The target is the thiamine biosynthesis protein ThiS from unclassified Elusimicrobiota.

Target sequence: MKVKIILNGKPDEASERTTLSDLLAEKKIEVKKIACELNGTIVRRADYLKTQIKDGDQIEILQMIGGG

Starting antibody Fv, numbered sequentially along each chain: VH: QVQLVQSGAEVKKPGSSVKVSCKASGGTSPILALSWVRQAPGQGLEWMGGINYLAETINYAQKFQGRVTITADESTSTAYMELSSLRSEDTAVYYCARVLFIKTGLILKDTGAMDIWGQGTTVTVSS VL: QSALTQPASVSASPGQSITISCTGTSSNIGGGYPVSWYQQHPGKAPKLLIFDDSKRASGVSHRFSGSKSGNTASLTISGLQAEDEADYYCSSGTDSGKTVFGTGTKVTVL

Predicted starting complex, target first:
Amino acid sequence: MKVKIILNGKPDEASERTTLSDLLAEKKIEVKKIACELNGTIVRRADYLKTQIKDGDQIEILQMIGGG
Amino acid sequence: QVQLVQSGAEVKKPGSSVKVSCKASGGTSPILALSWVRQAPGQGLEWMGGINYLAETINYAQKFQGRVTITADESTSTAYMELSSLRSEDTAVYYCARVLFIKTGLILKDTGAMDIWGQGTTVTVSS
Amino acid sequence: QSALTQPASVSASPGQSITISCTGTSSNIGGGYPVSWYQQHPGKAPKLLIFDDSKRASGVSHRFSGSKSGNTASLTISGLQAEDEADYYCSSGTDSGKTVFGTGTKVTVL
């Protein structure tokens, strides 16, 4: 069973019970220099494993820059 | 809308330690990074260190390396700064401040700017 | 790392413009690291005015503007008003991932 999402402004899909961590792994995205925004809110890396992807979710994978 | 509320004033003896808390409340977005800044009476602002939750890093100013410890309890949205081996020169107001991140397209930039400040915690070190 | 250098004080009459300099090194301002400016009234926490060299923080009057060239950043306050009397600090990121503040400038409105 698949859920429908918007990833970086484009339609996409994920399996049921997919976490944000699973989605990043499935897309082969290295997490070191990115941040994830879920429905307008930044998700910290520590929360990726417990963040379930739901039908209609809008996800942006952002490149981090700056030094802090 | 986001507020940083710090623990109350402290009077400490030389050689002891102080641990100042900074609790984030309000707002719809998590705090992405915090800085700790102090200001001695009649003096300027002095950066002590900061924690970046996204990069999972902690940095300390060289002057405080070895005496300052920054920690966080994410379950309570509270950060802590502990300063040990206190001296009279450590008498100051201690601030926590949120670091401003800006999003442009698919880029998220750590600006280093401190856009929301706690009310300050006065620490007095005297015999 | 040394504090960024600012003039100790600047004064002008109401309605005039002032510029506060903030000079660093290649390890901070001169390396392209972002500069911020803060206003602090007596007994209060600092308030962010300018970030990312020239961008105004939310709610900050257009009378405040920032610029940067080489090792030097500048804050300009136009149309000086009595409530602008305060201490002003610059800050910069550094090549070691840390932050450094300037020495501070007291602005007096005559």
């Amino acid at each position: 069973m698949k859920v429908k999402i918007i990833l970086n402004g484009k339609p996409d899909e994920a399996s049921e019970r997919t976490t944000l961590s699973d989605l990043l792994a499935e897309k082969k995205i290295e997490v070191k220099k990115i941040a994830c925004e879920l429905n307008g809110t930044i998700v910290r890396r520590a929360d990726y494993l417990k963040t379930q992807i739901k039908d209609g979710d809008q996800i942006e994978i952002l490149q981090m820059i700056g030094g802090g | 809308q986001v507020q940083l509320v710090q623990s109350g004033a402290e009077v400490k003896k030389p050689g002891s330690s102080v641990k100042v808390s900074c609790k984030a409340s309000g707002g719809t977005s998590p705090i992405l990074a915090l800085s700790w800044v102090r200001q001695a009476p009649g003096q300027g602002l002095e950066w002590m260190g900061g924690i970046n939750y996204l990069a999972e890093t902690i940095n300390y100013a060289q002057k405080f390396q070895g005496r300052v410890t920054i920690t966080a309890d994410e379950s309570t949205s509270t950060a802590y700064m502990e300063l040990s081996s206190l001296r009279s020169e450590d008498t100051a107001v201690y601030y926590c401040a949120r670091v401003l991140f800006i999003k442009t397209g698919l880029i998220l930039k750590d600006t280093g700017a401190m856009d929301i400040w706690g009310q300050g915690t006065t620490v007095t070190v005297s015999s | 790392q040394s504090a960024l250098t600012q003039p100790a004080s600047v004064s002008a009459s109401p309605g005039q413009s002032i510029t506060i300099s903030c000079t660093g090194t290649s390890s901070n301002i001169g390396g392209g690291y972002p500069v911020s400016w803060y206003q602090q009234h007596p007994g209060k926490a600092p308030k962010l005015l300018i970030f990312d060299d020239s961008k105004r923080a939310s709610g900050v009057s257009h009378r405040f503007s920032g610029s940067k060239s080489g090792n030097t950043a500048s804050l300009t306050i136009s149309g000086l008003q009595a409530e602008d009397e305060a201490d002003y600090y610059c800050s910069s990121g550094t090549d070691s991932g840390k932050t450094v503040f300037g020495t501070g400038t007291k602005v007096t409105v005559l």

All structures and binding changes here are computed rather than measured.

What does VH Y53F do in CDR-H2?

Predicted binding is unchanged. The tyrosine rests against target R44, and phenylalanine does the same. Aromatic rings lie well against arginine's flat guanidinium group, so the hydroxyl appears dispensable here. The starting design remains the running best.

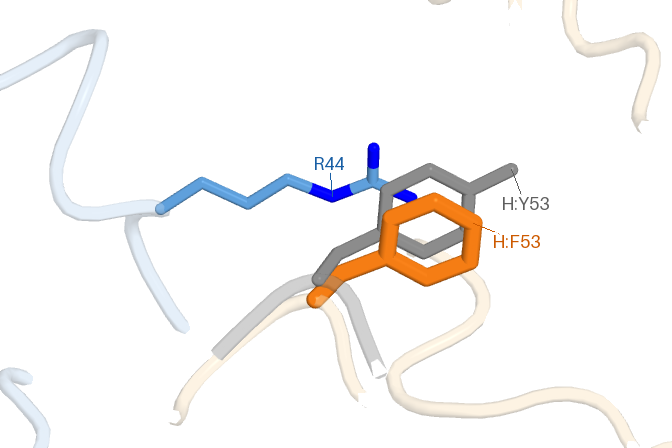
VH Y53F beside target R44, with the old side chain gray, the new one orange and the target blue. In every panel, a dashed line is a polar contact in that particular model; the description keeps to bonds found in a majority of the models.

How does VH L106T fare in CDR-H3?

It performs about as well as the running best in silico and is not kept. Leucine contacts target N8, E60 and L62, whereas threonine retains only the main-chain hydrogen bond with target Q63. A salt bridge between VH E74 and target R44 also disappears. These losses carry no evident cost, suggesting that leucine gains little from its partly polar surroundings.

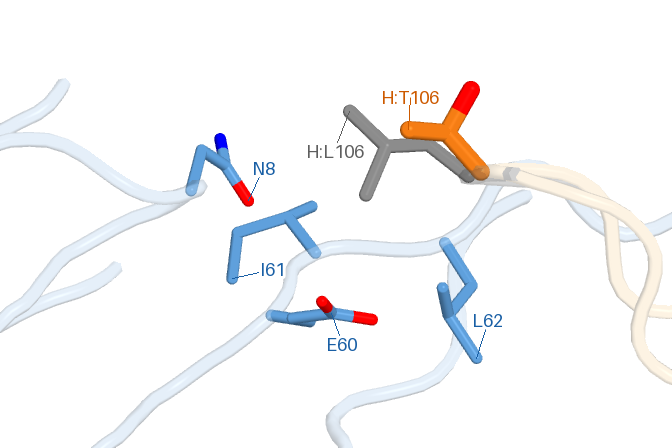
VH L106T with target N8, E60, I61 and L62.

Does VH I31V in CDR-H1 make a difference?

Predicted affinity stays about the same, so isoleucine stays. This residue hydrogen-bonds to target R44 through its own backbone, which valine also does. A side chain shorter by one carbon probably matters little to such a contact.

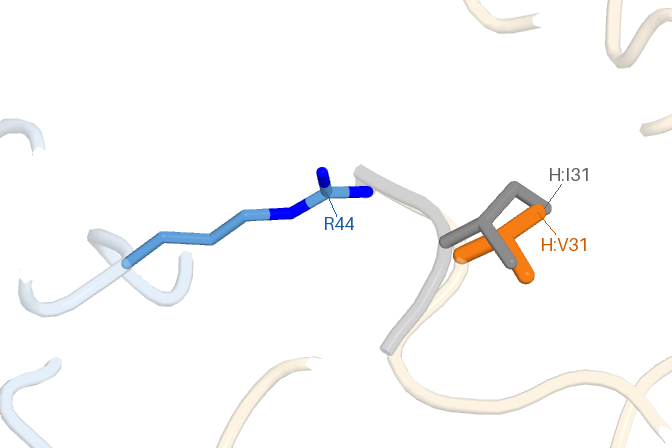
VH I31V next to target R44.

What happens when VH N59D puts a negative charge in CDR-H2?

Predicted binding is essentially unchanged, and the substitution is dropped. Asparagine only grazes target G68, and aspartate has no lasting contact with the target. The position seems too peripheral for this swap to count.

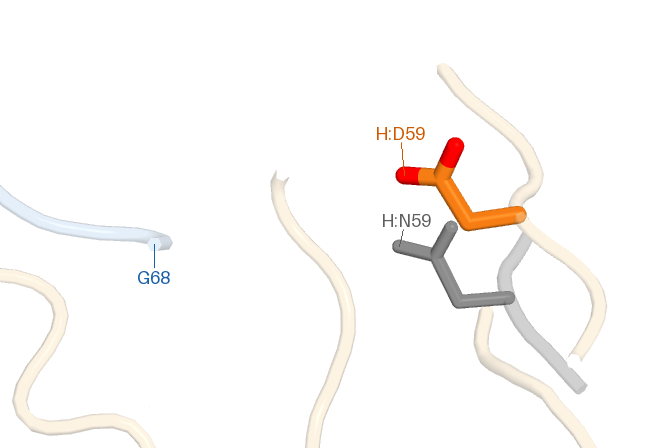
VH N59D near target G68.

What comes of VH L54I, which moves a side-chain branch in CDR-H2?

The variant is level with the running best in silico and is not carried forward. Isoleucine keeps leucine's hydrophobic contacts with target I42 and M64, adds target A35, and hydrogen-bonds through its backbone to target R45. Elsewhere, VH P30 meets target T41 while VH D110 loses target G66. The added contacts bring no clear predicted benefit.

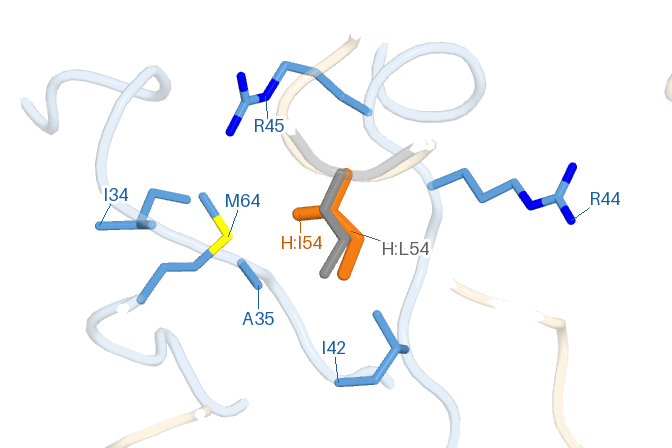
VH L54I among target I34, A35, I42, R44, R45 and M64.

And VH T28N in CDR-H1?

There is no real change in predicted affinity. Threonine makes no stable contact with the target, and asparagine merely brushes target T41, so neither seems to contribute much. The starting design is still the running best.

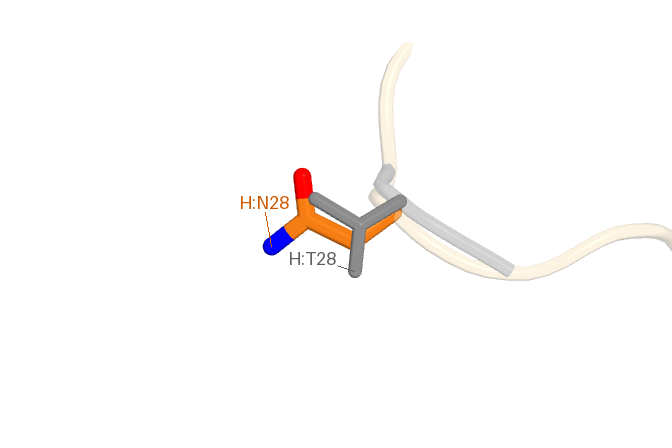
VH T28N, with no target residue close enough to be drawn.

How does the design respond to VH L106R?

Predicted affinity is higher, and this variant becomes the running best. Like leucine, arginine lies against target N8 and L62 and keeps the main-chain bond with target Q63. It also forms a salt bridge with target E60 and a hydrogen bond to the backbone of target N8, while VH P30 gains contact with target R44. Arginine probably suits this mixed surface because its aliphatic stem can cover the nonpolar part while its charged tip reaches polar partners that neither leucine nor threonine bonds with.

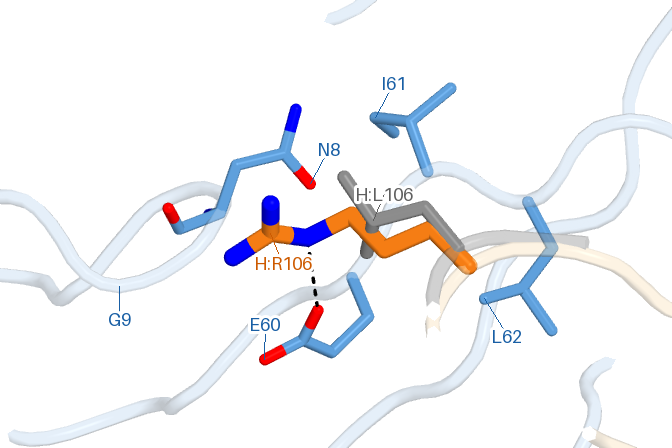
VH L106R with target N8, G9, E60, I61 and L62.

What is the effect of VH K103R/R106Q together with VL Y33P?

The variant underperforms in silico and is set aside. Glutamine at VH 106 trades the salt bridge with target E60 for a neutral hydrogen bond and loses target N8 and L62. Arginine at VH 103 keeps lysine's salt bridge with target E37 and contact with L62, and adds a bridge to E60. VL 33 does not engage the target in either form. Losing VH R106 is a plausible cause, though the substitutions are not separated.

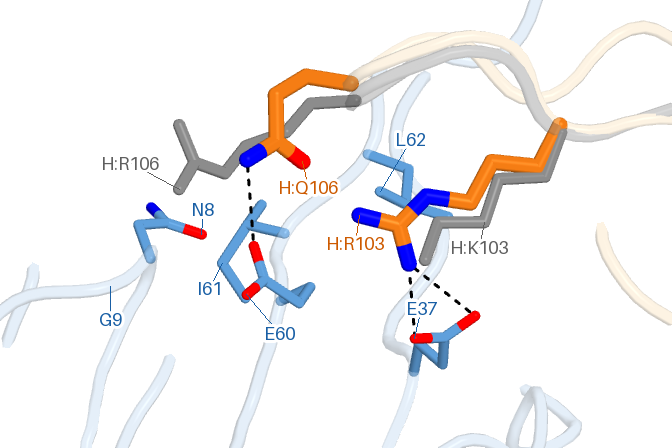
VH K103R/R106Q with target N8, G9, E37, E60, I61 and L62.

What about VH K103R/R106L/K109Y, all in CDR-H3?

Predicted binding is reduced, so the running best stands. VH R103 again pairs with target E37 and E60, and tyrosine at VH 109 adds target G66 to lysine's contact with I65. Leucine at VH 106 still touches target N8 and L62 but cannot make arginine's salt bridge or side-chain hydrogen bond. This reverses an earlier gain, and the other substitutions apparently fail to make up for it.

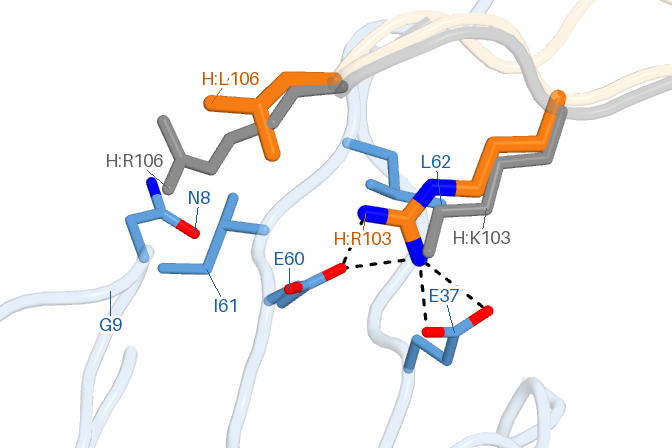
VH K103R/R106L with target N8, G9, E37, E60, I61 and L62.

Where does VH Y53F/K103G/G105Y leave the design?

Predicted affinity is far lower, and none of the substitutions is kept. Glycine at VH 103 gives up the salt bridge with target E37 and the contact with L62. Tyrosine at VH 105 finds no steady partner where glycine lightly touched target L62. VH R106 also loses target L62, and VH L54 loses target A35. VH F53 still meets target R44 and was neutral alone, so suspicion falls on the CDR-H3 substitutions, either or both of which may unsettle the loop.

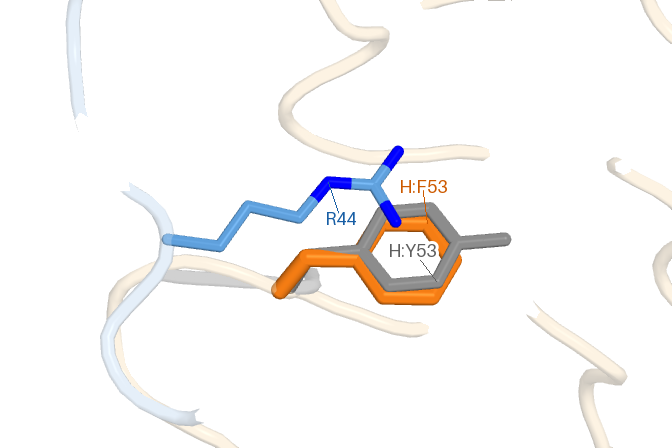
VH Y53F beside target R44.

What does a larger side chain in CDR-H2, VH A55Y, bring?

Predicted binding is improved, making this the running best, with VH R106 retained. Alanine scarcely reaches target R45. Tyrosine lies against target M64, G67 and G68 and hydrogen-bonds to the backbone of G66. Glycines leave their main chain exposed, so the target's tail likely suits a flat ring carrying a hydrogen-bonding group. The gain comes despite VH L54 losing contact with target A35.

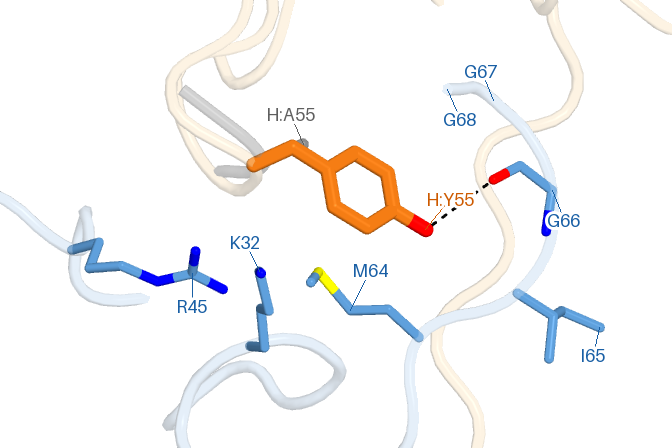
VH A55Y with target K32, R45 and M64 through G68.

How does VH L54I do alongside VL G31K/P34S?

It outperforms the running best in silico and takes its place, with all three substitutions carried forward. At VH 54, isoleucine exchanges target I42 for A35, keeping M64 and the backbone hydrogen bond to R45. Nearby, VH P30 reaches target T41, VH Y53 forms a main-chain bond with target R45, and VH F101 settles against target M64.

Neither VL position has a stable target contact before or after, and VH L54I was neutral in the starting design. The gain may reflect a subtle reseating of the loops, but it cannot be assigned to any one substitution.

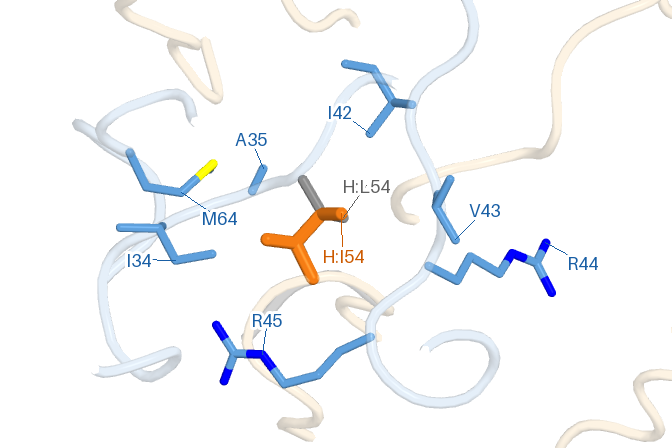
VH L54I among target I34, A35, I42 through R45, and M64.

What follows from VH Y55S?

Predicted affinity is lower, so tyrosine stays. Serine only skims target K32 and R45, abandoning the contacts with target M64 and G66 through G68. VH F101 loses target M64 as well. VH I54 regains target I42 and VH D110 adds a main-chain bond with target G67, apparently without compensating. Together with the alanine comparison, this suggests that VH 55 needs enough reach to engage the target's tail.

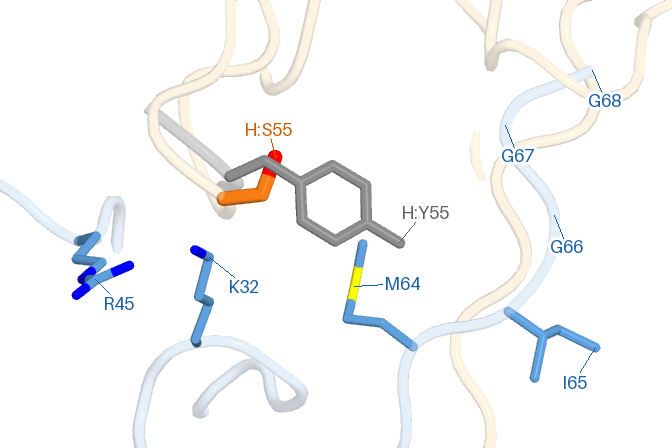
VH Y55S with target K32, R45 and M64 through G68.

How does VH L32Y/F101L/R106P compare?

It underperforms by a wide margin in silico and is discarded. Proline at VH 106 retains the main-chain bond with target Q63 but loses N8, E60 and L62, and its ring may constrain the loop. Leucine at VH 101 no longer reaches target M64, and VH P30 loses target T41. Tyrosine at VH 32 keeps the contact with target I42 and adds a hydrogen bond to its backbone.

Other contacts appear too, between VH I54 and target I42, VH E56 and target A46, and VH K103 and target E60. The CDR-H3 losses probably outweigh them, though each substitution's share is unknown.

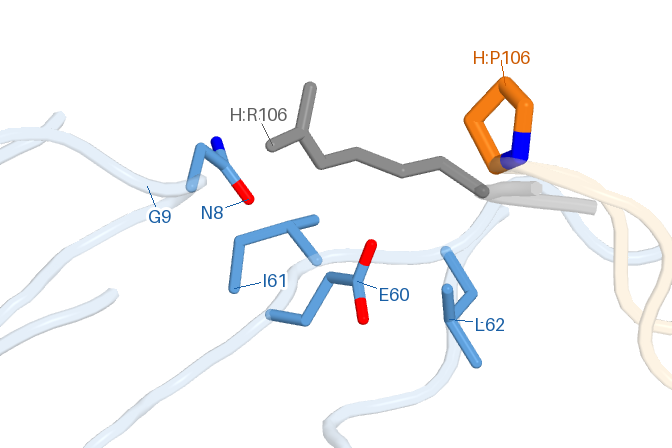
VH R106P with target N8, G9, E60, I61 and L62.

What results from VH Y55F/R106S/L108V?

Predicted binding is greatly reduced, and the running best is retained. Phenylalanine at VH 55 touches target K33 and M64 but loses G67, G68 and the hydrogen bond to G66, hinting that tyrosine's hydroxyl helps hold the ring against the tail. Serine at VH 106 keeps only the main-chain bond with target Q63. Valine at VH 108 preserves leucine's contacts with target I42, L62 and M64 and its main-chain bonds with Q63 and I65. The contacts point to VH 55 and 106, without proving the valine harmless.

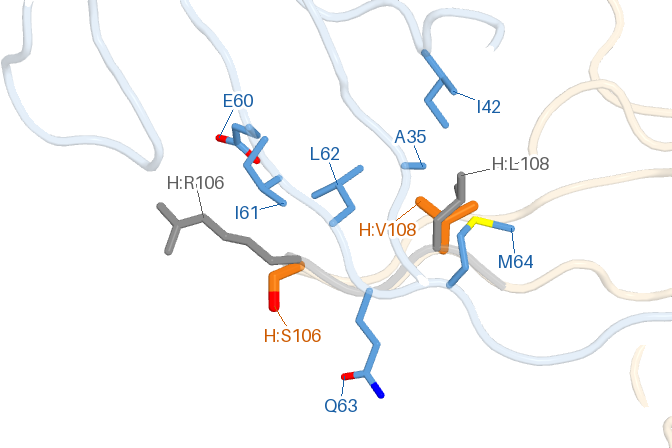
VH R106S/L108V with target A35, I42 and E60 through M64.

Which design comes out best overall?

It carries VH L54I/A55Y/L106R and VL G31K/P34S. Its predicted affinity is far higher than that of the starting design, and its interface is modelled with confidence.

Its sequence is: VH: QVQLVQSGAEVKKPGSSVKVSCKASGGTSPILALSWVRQAPGQGLEWMGGINYIYETINYAQKFQGRVTITADESTSTAYMELSSLRSEDTAVYYCARVLFIKTGRILKDTGAMDIWGQGTTVTVSS VL: QSALTQPASVSASPGQSITISCTGTSSNIGKGYSVSWYQQHPGKAPKLLIFDDSKRASGVSHRFSGSKSGNTASLTISGLQAEDEADYYCSSGTDSGKTVFGTGTKVTVL

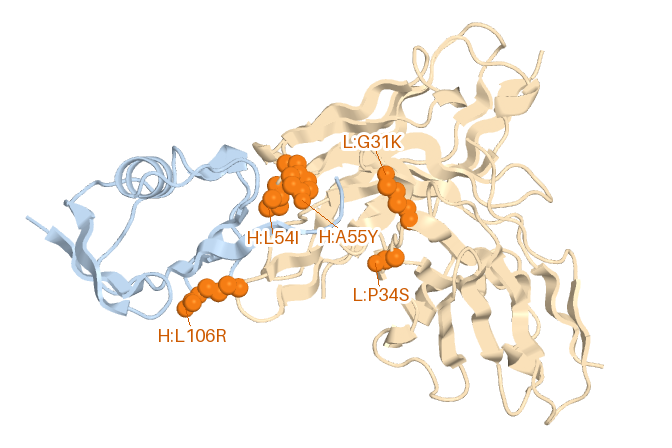
The final complex, with the target pale blue, the binder pale orange and the side chains that differ from the start as orange spheres.

What does this target want from a binder?

The predictions favor a CDR-H3 that pairs its backbone with target Q63 and I65 through VH 106, 108 and 110, while presenting positive charges to the neighboring acids. Arginine at VH 106, facing target E60 and N8, is supported by a single substitution. Lysine at VH 103, facing target E37, is supported only by contacts and combined variants.

They also favor tyrosine at VH 55 against the glycine tail, and the best design covers target A35, I42, L62 and M64 with hydrophobic side chains at VH 32, 54, 101 and 108. Either tyrosine or phenylalanine serves at VH 53, and the modest swaps at VH 28, 31 and 59 are neutral. The predictions argue against shrinking VH 55 and against combinations that remove VH R106 or strip the side chain from VH 103, even when new contacts appear elsewhere.